The starting design was a 65-residue minibinder modelled against a TerD family protein from Oscillospiraceae, possibly one domain of it.

Target sequence: MIEALRGQRESISGLCGGADCVLELYHKAPMELDAACFGLDSAGRLSDEQYFVFYNQKQSPEQAVCLSAGAAAGSERFTLSLSKLPSKISKLSFAVSIDGTRTMRELEKGYVRLLSGQTETLRFSYSGAEFSGERAIVICEIYRKGDDWRFCAVGRGFNGGLKALIESYGGSVASPTPAQPAAAPVPARAA

Starting binder sequence: MASLEEVLRLAREYDEVVLIPSGEIIRALFWRRGRRPGEPRRVENRGFEEILRRVREALAERARR

The binder's first strand paired with the target's backbone at Ser172 and Ala174. Its sheet covered target Leu46, Phe52, Phe54, Leu162 and Ile166, while its second helix lay along target Ser172 to Pro176. All structures and outcomes described here were computed, and none was measured in the laboratory.

The first step, P37I, replaced a loop proline that only grazed target Tyr55 and Asn56. It was predicted to be harmless but no improvement, and was not kept. Ile37 found no consistent contact, which may explain the lack of benefit.

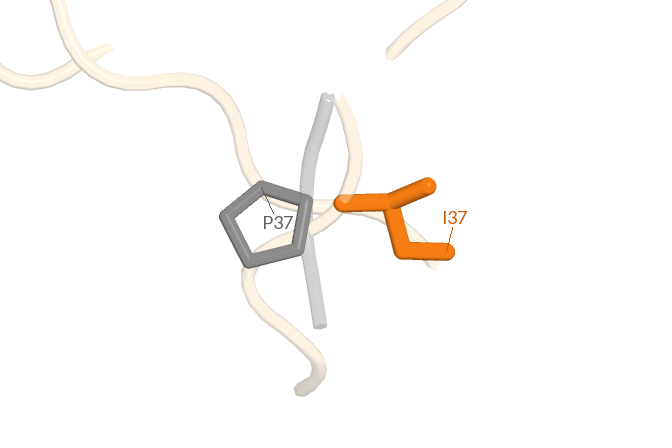
P37I, with the old side chain gray and the new one orange; target residues, blue in these close-ups, are too distant to be drawn here. In every panel, a dashed line is a polar contact in that particular model; the text follows the consensus of the predictions, so the two can differ.

P40I changed a third-strand proline with no lasting target contact. The mutation was predicted to improve binding, giving a new lead. Ile40 rested against target Phe54 and Asn56, and binder Gly34 gained a backbone hydrogen bond to target Gly100. Isoleucine probably both suited the strand and covered the aromatic ring.

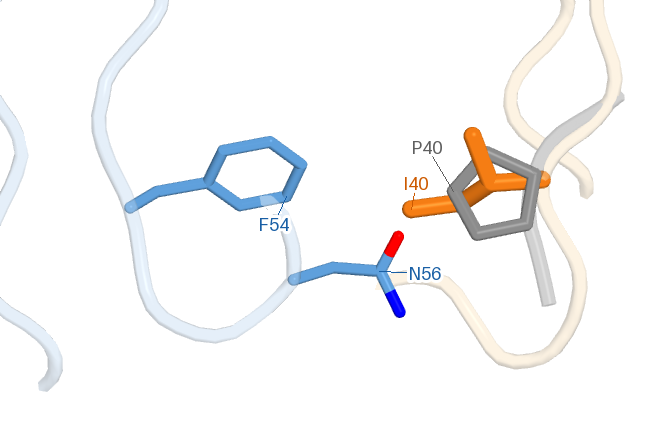
P40I beside target Phe54 and Asn56.

In the second strand, R27N removed an arginine that formed a salt bridge with target Glu49 and a hydrogen bond with Gln57. The variant was predicted to bind far more weakly than the current lead and could not be placed reliably. Asparagine may have been too short and polar to cover this surface.

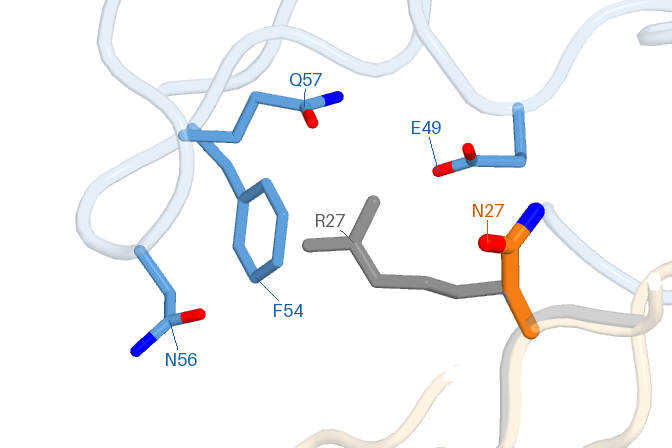
R27N laid onto the earlier pose, with target Glu49, Phe54, Asn56 and Gln57.

Next came P37S, at a proline whose backbone now hydrogen-bonded to target Tyr55. It was predicted to be harmful. Ser37 merely brushed target Asn56, and binder Val18 and Ile20 lost some packing. Since isoleucine had been tolerated, a small, flexible residue may have left the loop too loose.

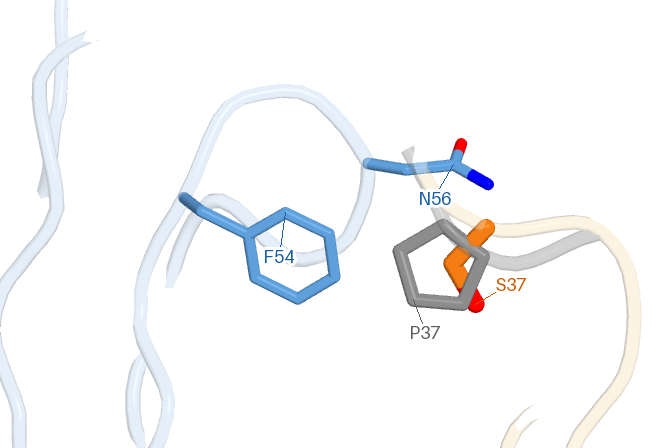
P37S near target Phe54 and Asn56.

R36P altered the neighboring loop arginine, which paired with target Asp34, lay against Tyr55 and Asp99, and made a backbone hydrogen bond to Asp99. This was predicted to impair binding severely, and no dependable pose emerged. Proline removed the charge facing an acidic patch and may also have distorted the loop.

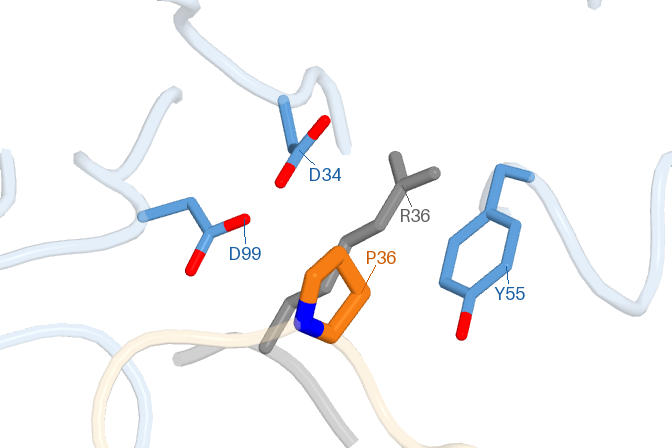
R36P with target Asp34, Tyr55 and Asp99.

On the second helix, L59R replaced a leucine lying across target Ala174, Ser175 and Pro176. The variant was predicted to bind more weakly. Arg59 kept Ala174 and Pro176 but not Ser175, and binder Ala63 lost touch with Pro176. This small, uncharged surface perhaps suited leucine's compact shape better.

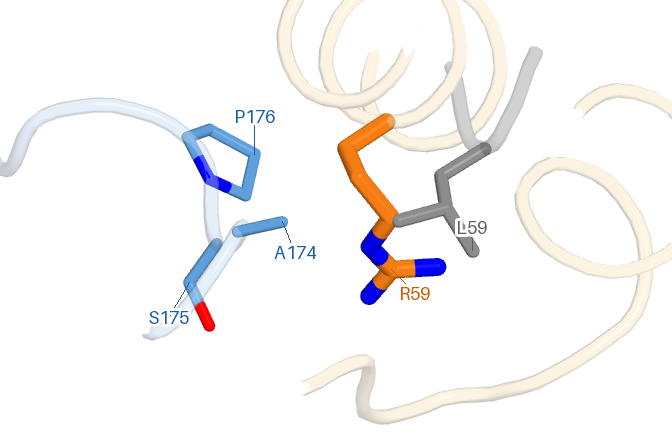
L59R against target Ala174, Ser175 and Pro176.

E16Y exchanged a first-strand glutamate that touched target Ser175 and formed a salt bridge with Lys163. It was predicted to be very harmful. Tyr16 contacted both residues and added target Val173, but the charge pair was gone, and binder Val18 no longer touched Lys163. The added packing apparently could not replace the salt bridge.

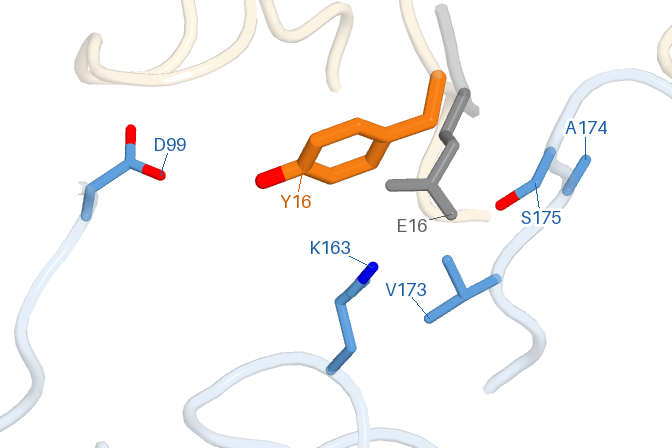
E16Y with target Asp99, Lys163, Val173, Ala174 and Ser175.

Further along that strand, I20G removed the side chain nestled among target Leu46, Phe52 and Ile166. The step was predicted to impair binding greatly, and the pose became uncertain. Glycine presumably left this hydrophobic site empty and made the strand more flexible.

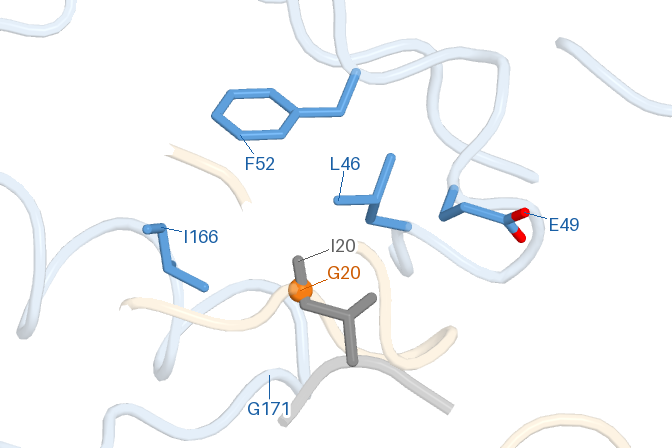
I20G amid target Leu46, Glu49, Phe52, Ile166 and Gly171.

W31F changed the second-strand tryptophan resting on target Leu162 and Lys163. The variant was predicted to bind much more tightly and became the current lead, carrying P40I+W31F. Phe31 kept both contacts, while binder Pro37 reached target Leu162 and binder Arg27 hydrogen-bonded to target Asn56. The smaller ring may have let the surrounding residues settle closer.

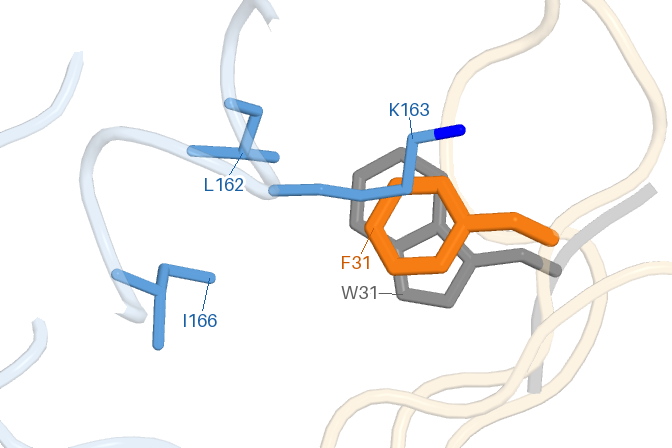
W31F beside target Leu162, Lys163 and Ile166.

I20R returned to the isoleucine contacting target Leu46, Phe52 and Ile166. It was predicted to be strongly harmful, with no trustworthy placement of the binder. Burying a charge is costly, and together with the glycine result this suggested a need for nonpolar bulk.

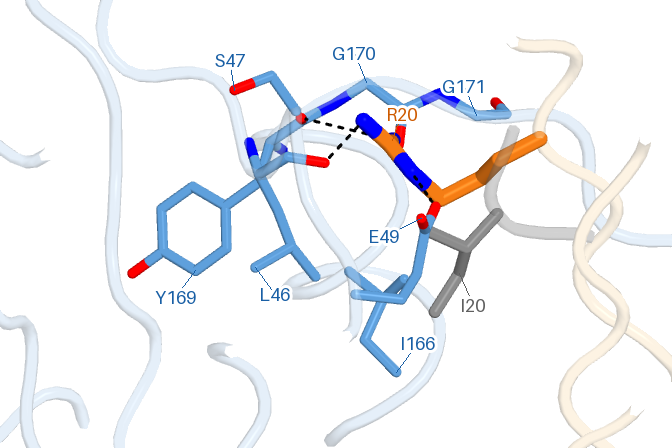
I20R with target Leu46, Ser47, Glu49, Ile166 and Tyr169 to Gly171.

G34D added a side chain to a loop glycine whose backbone hydrogen-bonded to target Gly100 and Arg135. The mutation was predicted to impair binding. Yet the new aspartate kept both bonds, formed a salt bridge with Arg135 and touched target Gly100 and Thr101. These contacts did not explain the result; the loop may have needed a backbone shape that glycine adopts more easily.

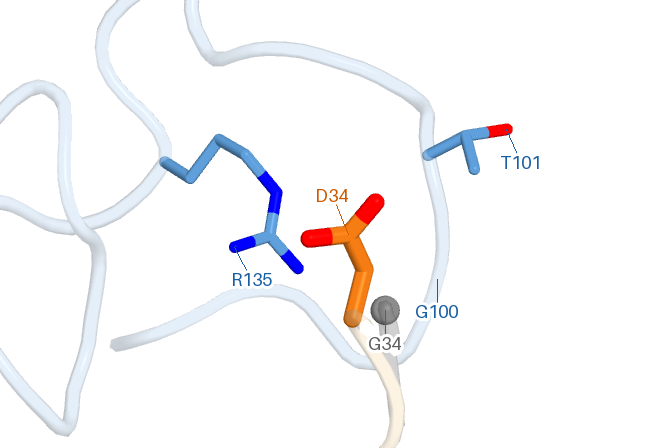
G34D near target Gly100, Thr101 and Arg135.

R36K replaced the arginine that now formed salt bridges with target Glu32, Asp34 and Asp99. Although it preserved the charge, the variant was predicted to bind far more weakly. Lys36 still lay against target Tyr55 and Asp99, but kept only the Asp34 salt bridge and lost the backbone hydrogen bond. Arginine's broad guanidinium group was probably better able to engage several carboxylates.

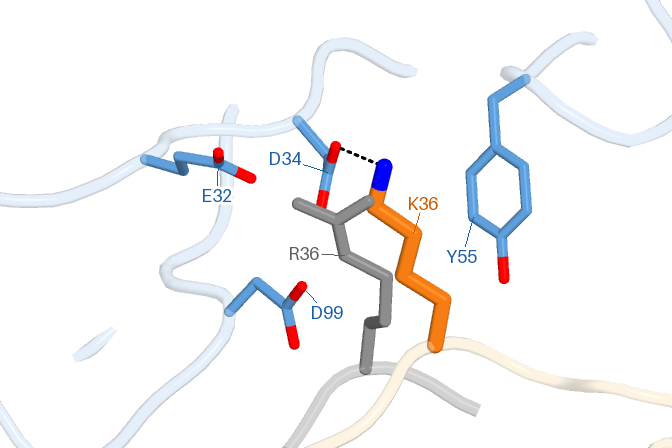
R36K among target Glu32, Asp34, Tyr55 and Asp99.

R27M changed the arginine that paired with target Glu49 and hydrogen-bonded to Asn56 and Gln57. It was predicted to be helpful, and the current lead became P40I+W31F+R27M. Met27 gave up those polar bonds but lay against target Glu49, Phe52 and Phe54. Alongside R27N, this suggested that reach and nonpolar surface mattered more here than charge.

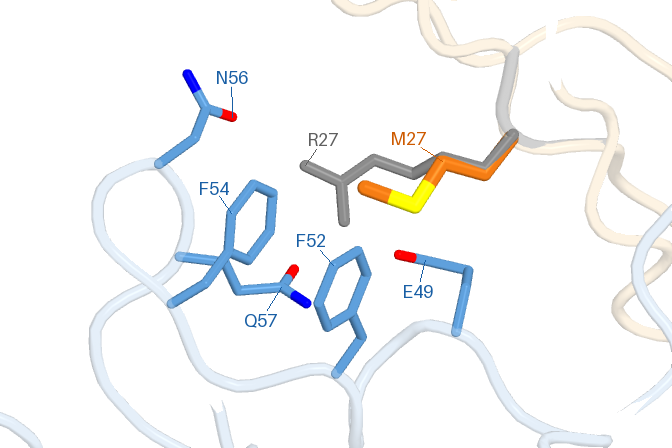
R27M with target Glu49, Phe52, Phe54, Asn56 and Gln57.

P37S was then tried on this lead, where the proline touched target Leu162 as well as bonding to Tyr55. This time it was predicted to impair binding sharply. Ser37 hardly reached Tyr55, binder Met27 lost target Phe54, and binder Gly34 lost its bond to target Gly100. The larger penalty may have reflected the proline's added packing role.

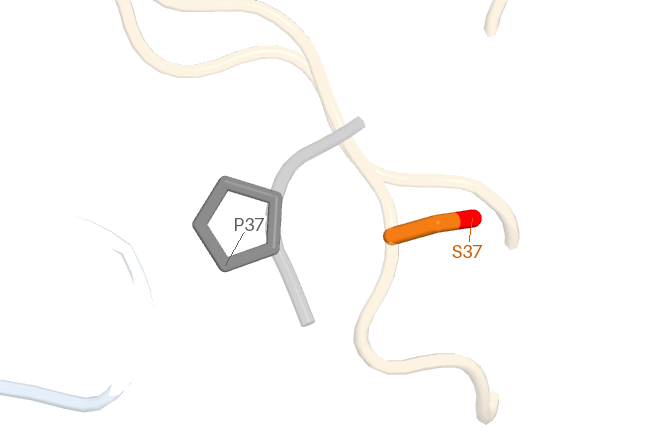
P37S, with no target residue near enough to be drawn.

E16Q neutralized the glutamate that paired with target Lys163 and hydrogen-bonded to Ser175. The variant was predicted to bind more weakly. Gln16 hydrogen-bonded to both residues but could not form the salt bridge, so, as with tyrosine, the missing charge was the likely cause.

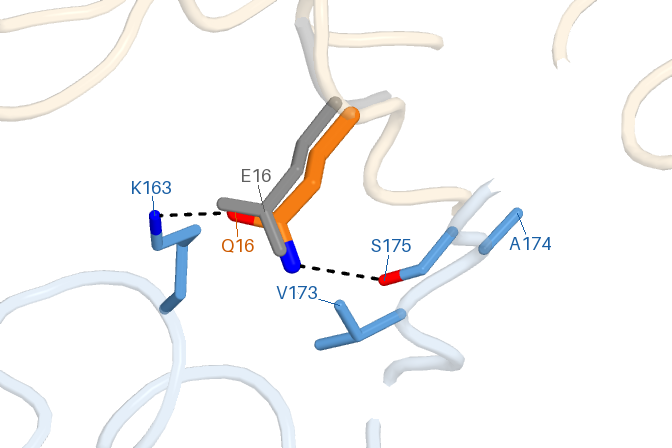
E16Q beside target Lys163, Val173, Ala174 and Ser175.

L59M substituted the helix leucine covering target Ala174, Ser175 and Pro176. The step was predicted to be highly harmful. Met59 retained all three contacts, although binder Val18 lost target Val173 and binder Ser22 lost its bond to the target Glu49 backbone. The local contacts gave no clear explanation, but both replacements here were longer and more flexible than leucine.

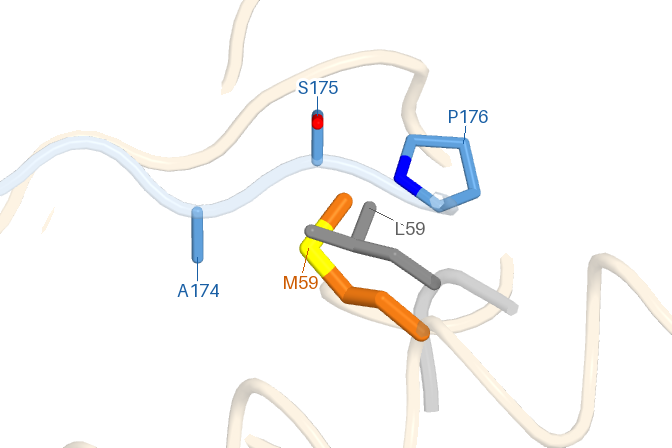
L59M against target Ala174, Ser175 and Pro176.

The best design overall was P40I+W31F+R27M, which was predicted to bind far more tightly than the start, with a confidently modelled interface.

Final binder sequence: MASLEEVLRLAREYDEVVLIPSGEIIMALFFRRGRRPGEIRRVENRGFEEILRRVREALAERARR

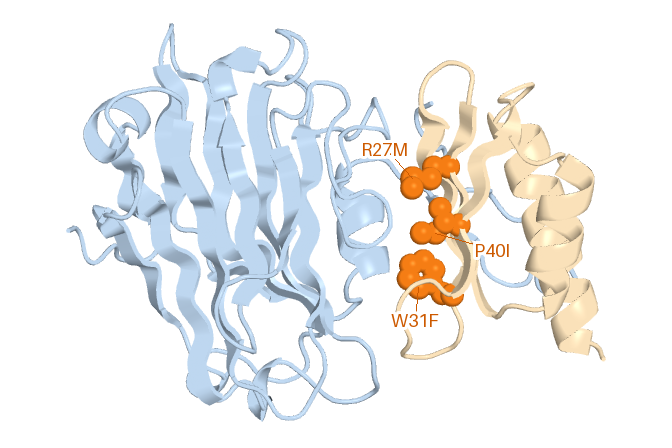
The final complex, with the target pale blue, the binder pale orange and the side chains that differ from the start as orange spheres.

Against this target, the predictions favored a strand paired with target Ser172 and Ala174, supported by well-fitted nonpolar side chains. These were binder Ile20 among target Leu46, Phe52 and Ile166, binder Met27 and Ile40 over target Phe54, binder Phe31 on target Leu162, and binder Leu59 along target Ala174 to Pro176. They also favored binder Glu16 opposite target Lys163, and binder Arg36 at the target's acidic patch around Asp34 and Asp99, in a loop retaining binder Gly34 and Pro37.

In the binder, the predictions argued against emptying or charging position 20, a short polar residue at 27 or 37, neutralizing 16, aspartate at 34, lysine or proline at 36, and longer side chains at 59. Extra contacts alone did not ensure tighter predicted binding.